# Side chains at the interface of a minibinder and an IrrE-like protein

The target was an IrrE N-terminal-like domain-containing protein from Frankiaceae.

Target sequence: MPGATRPAAPRRMHGGEKRFASRRAGLQADRMRVSFCRLDGPKGGEGGSVATVERPDGVSLRMHSYDRTFSVPHDLAHFVAEHEFRLRRGVWGSIAAGAMFGSMSVVAGRLRHDSHQRSRDLKRANQREIRLAEIVAGAVHGAVEQNVPPNPADIASAWQLYRTDAPSFPPDLPARATARLNVLRAVWQALRPDESIDLVWTLPVEPPATAARRGGQAARTARSR

Starting minibinder sequence: MKFDDEELFKELPDYELVYESNGSSIYVYREGDRIYIKIKRKRRNPIRFAIYDKEDLNEDIELLLKALGIKAKPKFKKRRKR

Co-folded model of the target and the binder:
Amino acid sequence: MPGATRPAAPRRMHGGEKRFASRRAGLQADRMRVSFCRLDGPKGGEGGSVATVERPDGVSLRMHSYDRTFSVPHDLAHFVAEHEFRLRRGVWGSIAAGAMFGSMSVVAGRLRHDSHQRSRDLKRANQREIRLAEIVAGAVHGAVEQNVPPNPADIASAWQLYRTDAPSFPPDLPARATARLNVLRAVWQALRPDESIDLVWTLPVEPPATAARRGGQAARTARSR
Amino acid sequence: MKFDDEELFKELPDYELVYESNGSSIYVYREGDRIYIKIKRKRRNPIRFAIYDKEDLNEDIELLLKALGIKAKPKFKKRRKR
């Protein structure tokens, strides 16, 4: 079973148990939570989606997508595909680690004074895996939108380019990711406007990929290539 | 050589980059607040990729070309959009 999702709301603790579970609620709140909300169309058509991101540091962000040509949001396809392929430093893994992409805005909480520089540095450090995530998510999303099996060749060349230390992936992984996204597409298609799919990002938050490279180029070249 | 990513995004409301080769086409276009790369291939279904980080647009296009085995530089081709 892919670890893409955890139960999003494992009981906020019943009234009498809240006191002893405050540490446990804090541990569950250590995970990034994402709500993919279906928007109403401004002229009776497709309205797109908004992802609302709740980070454990108390910052909430929104990422709108006004794309009306997909049957399931591309941002949700990224979430599923990256989680299934265990891309810890892709788009969503980078957001979990503190990155903010240009389509995002802060809607709650307070950024630190260096948050934008930290975000830029993190995105640069993770840029290779972010690009791999774009290929993987695009291939998985494309298979779902066209109702065809995914073509592993669409991923394999990019995977080999970026994962020289692990140049292959399990042969059934594209099909599993596509099947998972198909399930979520069915749920998405049944949503009314303002309803949402709620997911939890459960992959570990990793340090920036290139931070180790700055500290030891030769050693890191051997490890990450 | 490389695109100017900042100017490209500012000017892209009706822009579409097209790479054309026998059987393959790559388009760059805006929809809403996002830039997409659409790849159409002979006898294959199209794939669309969102651009999440506009500073990396040139590298994203180069990665896509390399990963898909396409050995050509992209060229810009403006299109009128309504």

Nothing here was measured; every structure and every outcome is a computed prediction.

## The loop around Tyr52 and the salt bridges

The first mutant, with arginine in place of the binder's Tyr52, was predicted to underperform the starting design. From its loop, the tyrosine had rested against the target's Met63, Asp75, His78, Val91 and Phe101 and formed a hydrogen bond with Asp75. Arginine could in principle pair with that aspartate, but it is probably a poor replacement for an aromatic ring in such partly nonpolar surroundings. The mutant could not be placed reliably on the target, so its contacts were unknown. The starting design remained the template, meaning the best design so far and the one from which the next mutant was made.

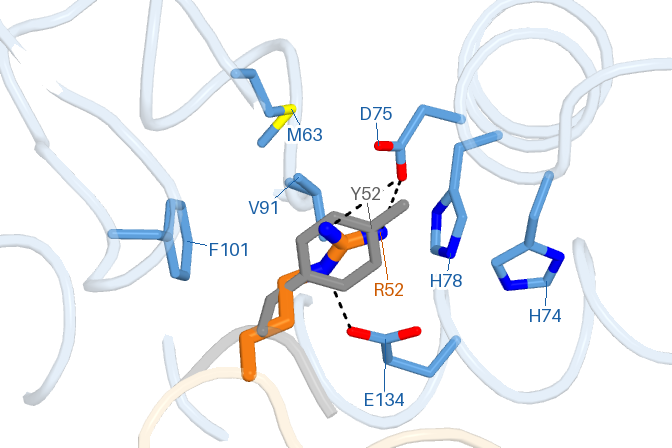
Arginine (orange) in place of the binder's Tyr52 (gray), with target residues in blue, including Met63, Asp75, His78, Val91 and Phe101. Only one of the repeated predictions is pictured each time, with dashes for its possible hydrogen bonds; the discussion ignores those that don't recur across predictions.

In terms of predicted binding, leucine in place of the binder's Asp53 was a large step backward from the template. This loop aspartate had lain against the target's Phe101 and Lys123. Leucine is similar in size but uncharged, so it may have been less suited to a spot beside a lysine, or it may have changed the shape of the loop. With no trustworthy model of the new complex, neither idea could be checked.

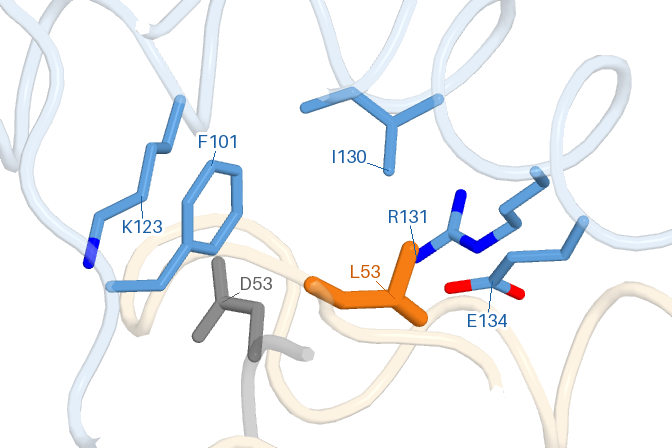
Leucine in place of the binder's Asp53, laid onto the earlier design's pose, with target residues including Phe101 and Lys123.

With isoleucine in place of Arg34, the binder was expected to bind the target much less readily. Arg34 had reached from strand 3 to form a salt bridge with the target's Asp75 and a hydrogen bond with the backbone of the target's His64. A short hydrocarbon side chain can supply neither, which plausibly explained the loss, although the mutant's position on the target was uncertain.

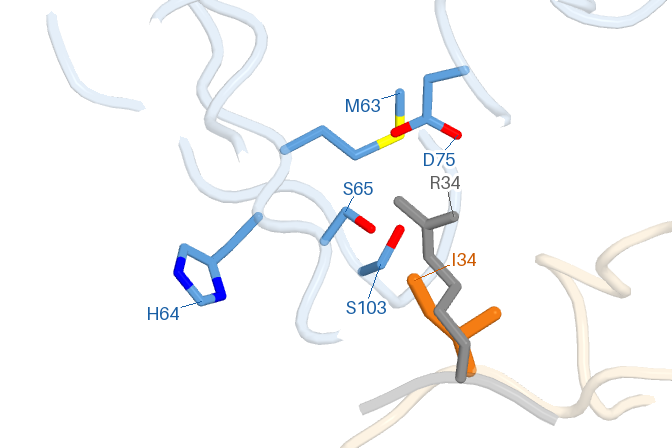
Isoleucine in place of the binder's Arg34, with target residues including His64, Asp75 and Ser103.

Next came leucine in place of Asp60, and this binder was computed to bind more weakly than the template. Asp60, on helix 2, had formed a salt bridge with the target's Arg131 while sitting close to the like charge of the target's Glu134. Removing the charge would remove both the attraction and the repulsion, and the outcome suggested that the attraction mattered more. Again, no dependable arrangement of the complex emerged.

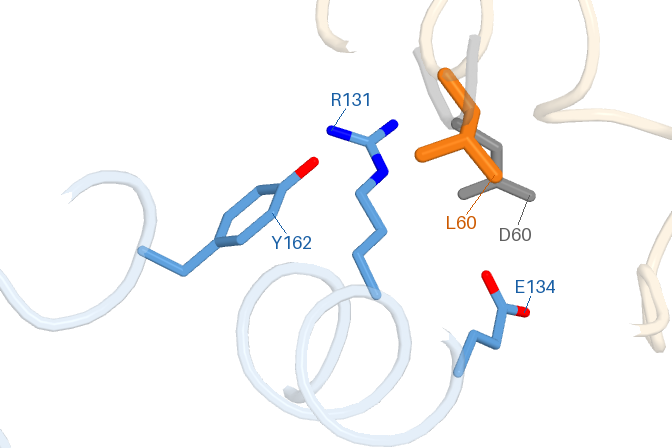
Leucine in place of the binder's Asp60, with the target's Arg131, Glu134 and Tyr162.

## Strand 4 and the adjoining loop

The mutant with phenylalanine in place of Ile47 was predicted to bind the target far better. On the binder's strand 4, isoleucine had touched the target's Gly138 and Asp154; phenylalanine kept both neighbors and also reached Ala139. Glycine and alanine leave a shallow patch on a helix, and a broad, flat ring probably covered this one more fully.

Elsewhere, the binder's Tyr52 gained a hydrogen bond between its backbone and that of the target's Ser103, and the binder's Ala67 met the target's Ile135, while the binder's Glu31 lost its packing against the target's Asp67. The Phe47 mutant became the template.

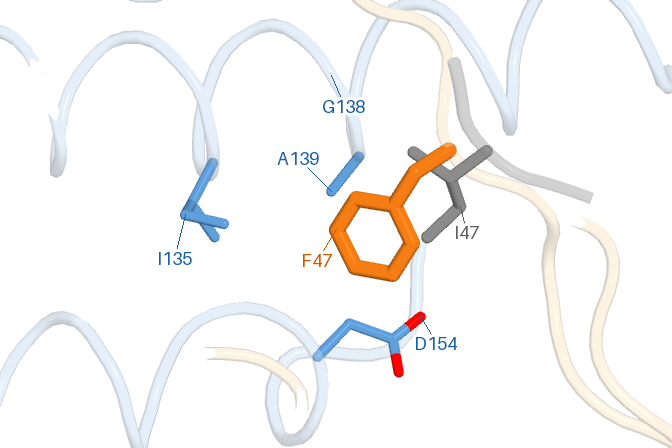
Phenylalanine in place of the binder's Ile47, with the target's Ile135, Gly138, Ala139 and Asp154.

Against this new template, the mutant with serine in place of Tyr52 was predicted to be much the weaker binder. The tyrosine had still occupied the site formed by the target's Met63, Asp75, His78, Val91 and Phe101, with a hydrogen bond to Asp75 and backbone hydrogen bonds to the target's Gly102 and Ser103. Serine keeps a hydroxyl but lacks the ring that fills space and gives that hydroxyl its reach. This was the likely cost, though the mutant's placement was too uncertain to show it.

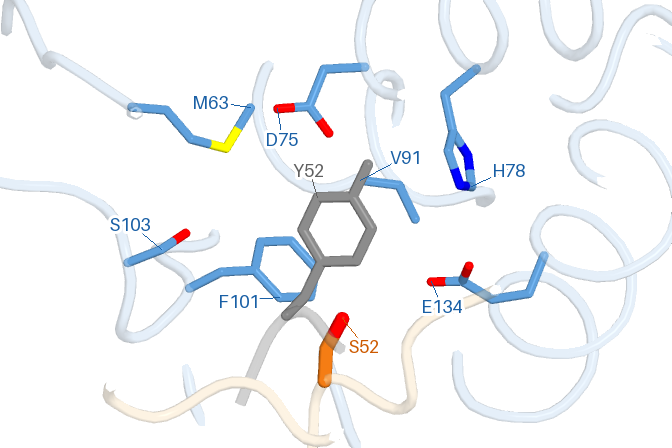
Serine in place of the binder's Tyr52, with target residues including Met63, Asp75, His78, Phe101 and Ser103.

## Helix 2 and the target surface around Arg131

The binder with histidine in place of Leu64 was predicted to outbind the template. Leucine had touched only the target's Ile135. Histidine kept that contact, settled against the target's Arg131 and Tyr162, and formed hydrogen bonds with Glu134 and Tyr162, along with a backbone hydrogen bond to Tyr162. Its ring can both pack and hydrogen-bond, which probably suited a surface where nonpolar and polar groups lie side by side.

Further hydrogen bonds joined the binder's Pro46, Tyr52 and Asp56 to the target's Gln146, Glu134 and Gln127, respectively, the first two involving backbone atoms. Among the losses was the bond from the binder's Arg34 to the target's backbone. This mutant, carrying Phe47 and His64, became the template.

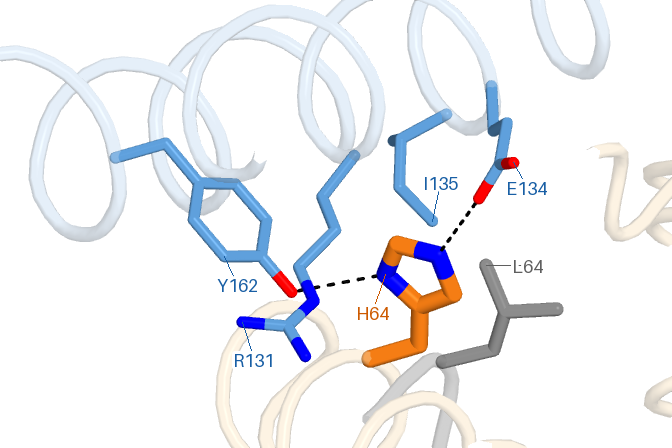
Histidine in place of the binder's Leu64, with the target's Arg131, Glu134, Ile135 and Tyr162.

For modelled binding, glutamine in place of the binder's Asp60 was a step backward from the template. Glutamine still lay against the target's Arg131 but, being neutral, could not keep the salt bridge. The hydrogen bonds just gained by the binder's Pro46, Tyr52 and Asp56 also disappeared, and a new salt bridge from its Asp53 to the target's Lys123 did not make up the difference. Taken with the earlier leucine, this suggested that position 60 needed negative charge and that polarity alone was insufficient.

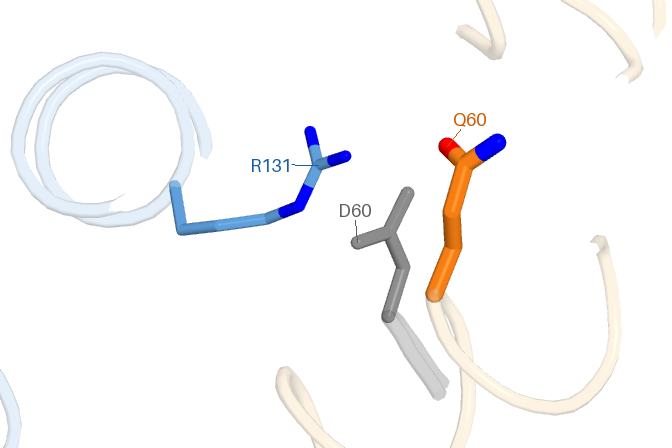
Glutamine in place of the binder's Asp60, with the target's Arg131.

Given glutamate in place of Leu63, the binder was expected to bind the target less readily. Leucine had leaned on the target's Arg131 and Tyr162, with a backbone hydrogen bond to the latter. Glutamate kept only the contact with Arg131 and formed no salt bridge with it, while the binder's His64 lost part of its hold on Tyr162. The substitution seemed to give up useful nonpolar packing for a charge pair that never formed.

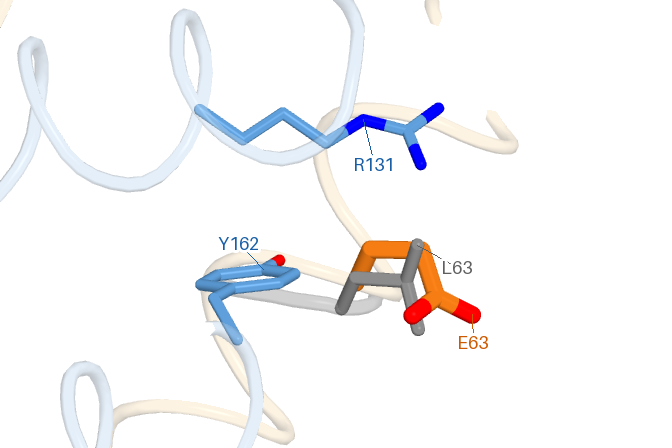
Glutamate in place of the binder's Leu63, with the target's Arg131 and Tyr162.

## Across the loop, strand 4 and helix 2

The mutant with serine in place of Tyr52, this time made on the template with Phe47 and His64, was predicted to bind the target far worse. Serine still touched the target's Phe101 and added a hydrogen bond to Glu134, but it no longer reached Met63, His78, Val91 or Asp75. The salt bridge from the binder's Glu59 to the target's Arg131 was also lost. These contacts supported the earlier inference that a small side chain leaves too much of this site empty.

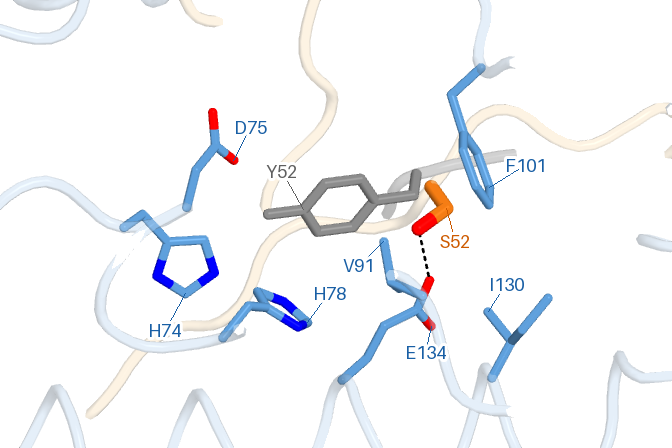
Serine in place of the binder's Tyr52, with target residues including Asp75, His78, Val91, Phe101 and Glu134.

Compared with the template, the mutant with serine in place of Ala50 was computed to be by far the weaker binder. The strand 4 alanine had only grazed the target's His74 and Glu134, whereas serine formed a hydrogen bond with His74. Although some contacts appeared elsewhere, the binder's Arg48 lost its hydrogen bond to the target's Thr69, and the binder's Phe49 came away from the target's Ile135. Making room for the hydroxyl may have shifted the strand, costing more than the new bond returned.

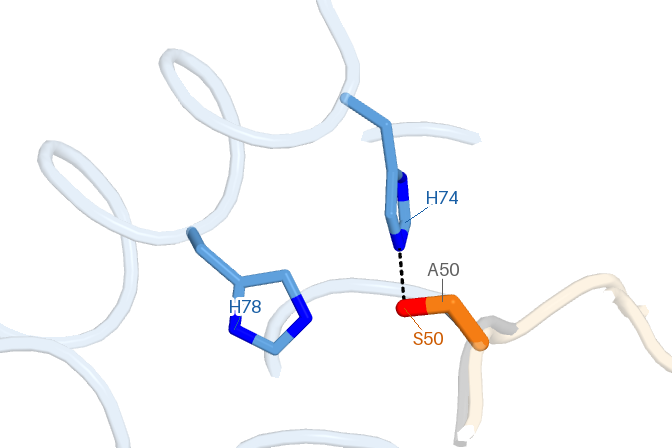
Serine in place of the binder's Ala50, with the target's His74 and His78.

The binder with tyrosine in place of Phe49 was predicted to underperform the template by a wide margin. The new ring on strand 4 kept the contact with the target's Ile135 and added one with Glu134. However, the binder's Leu63 and His64 lost their hydrogen bonds to the target's Tyr162, and the binder's Asp60 came near the like charge of Glu134. The extra hydroxyl may therefore have disturbed the seating of helix 2.

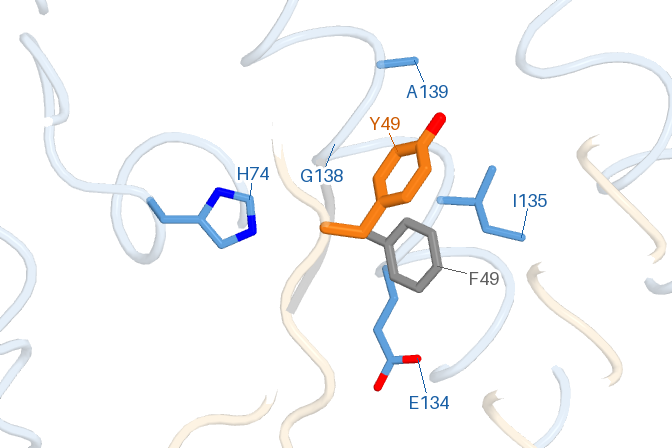
Tyrosine in place of the binder's Phe49, with target residues including Glu134, Ile135 and Gly138.

In predicted binding, glycine in place of the binder's Phe47 was a major setback. The ring had covered the target's Gly138 and Ala139, whereas glycine made no lasting contact, and helix 2 lost some contacts with the target's Arg131 and Tyr162. Glycine can also loosen a strand. Together, glycine, isoleucine and phenylalanine suggested that this position rewarded broad nonpolar coverage.

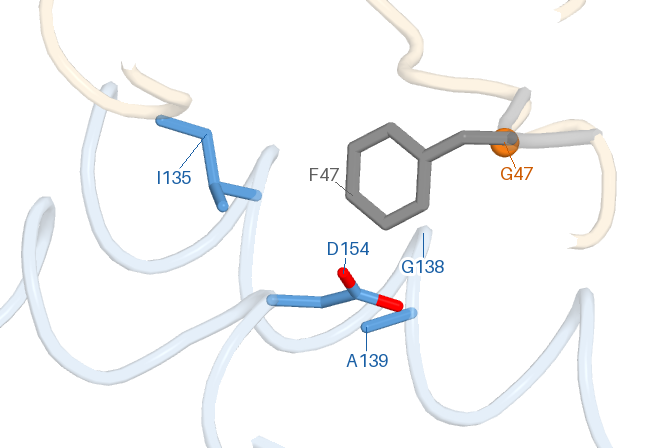
Glycine in place of the binder's Phe47, with the target's Ile135, Gly138, Ala139 and Asp154.

With isoleucine in place of Ala50, the binder was expected to engage the target much less readily. Isoleucine packed against the target's His74, which alanine had scarcely reached, but the binder's Leu63 and His64 lost contacts with the target's Tyr162. Since a polar and a nonpolar replacement had both fared badly, limited room was the simplest explanation.

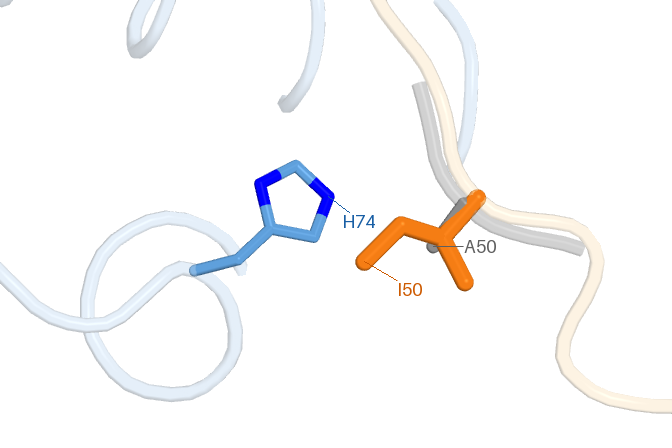
Isoleucine in place of the binder's Ala50, with the target's His74.

Tyrosine in place of Leu68 gave a binder modelled to bind far more weakly than the template. Both side chains reached from helix 2 to the target's Ile135 and Asp154, so the direct contacts did not explain the result. The binder's Leu63 and His64 again lost their hydrogen bonds to the target's Tyr162, hinting that the bulkier ring nudged the helix.

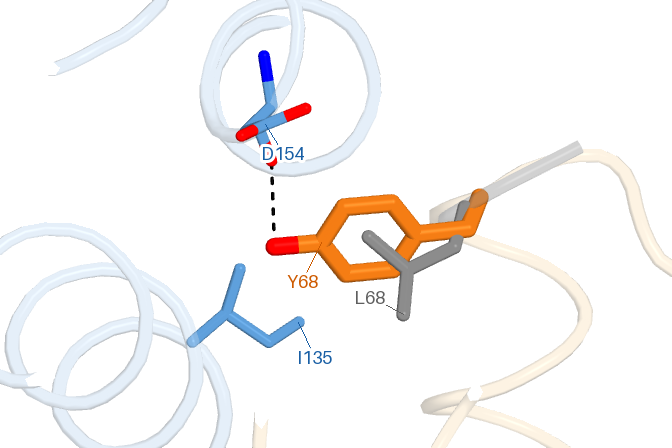
Tyrosine in place of the binder's Leu68, with the target's Ile135 and Asp154.

## The interface as a whole

The best design carried phenylalanine in place of Ile47 and histidine in place of Leu64. It was predicted to bind far better than the starting design, and its interface was modelled with confidence.

Final sequence: MKFDDEELFKELPDYELVYESNGSSIYVYREGDRIYIKIKRKRRNPFRFAIYDKEDLNEDIELHLKALGIKAKPKFKKRRKR

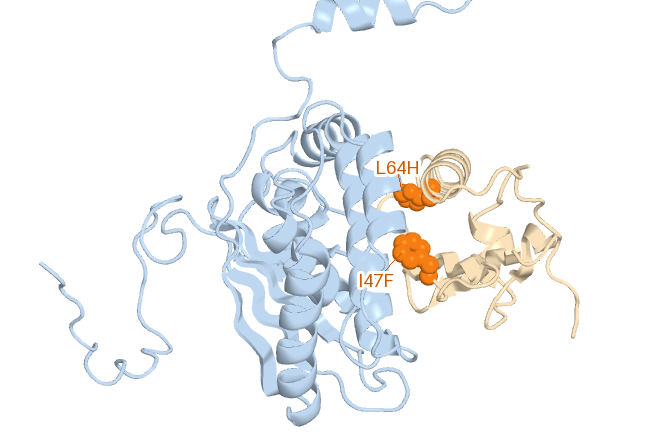
The final complex, with the target in pale blue, the binder in pale orange, and the binder's Phe47 and His64 side chains as orange spheres.

The predictions favored a binder with three rings, each matched to its own part of the target. Phenylalanine at position 47 covered the target's Gly138 and Ala139. Tyrosine at 52 filled the site lined by the target's Met63, His78, Val91 and Phe101 while bonding to Asp75. Histidine at 64 combined packing with hydrogen bonds to the target's Glu134 and Tyr162. Around these, the predictions favored arginine at 34 and aspartate at 60, opposite the target's Asp75 and Arg131, and they favored keeping the binder's Asp53, its small Ala50 and its nonpolar Phe49, Leu63 and Leu68.

They disfavored shrinking the rings at binder positions 47 and 52, removing the charges at 34, 53 and 60, introducing charge at 52 or 63, and adding bulk at 49, 50 or 68. A new local contact was not enough by itself, since several mutants gained one yet fared worse as contacts slipped elsewhere, often between helix 2 and the target's Tyr162.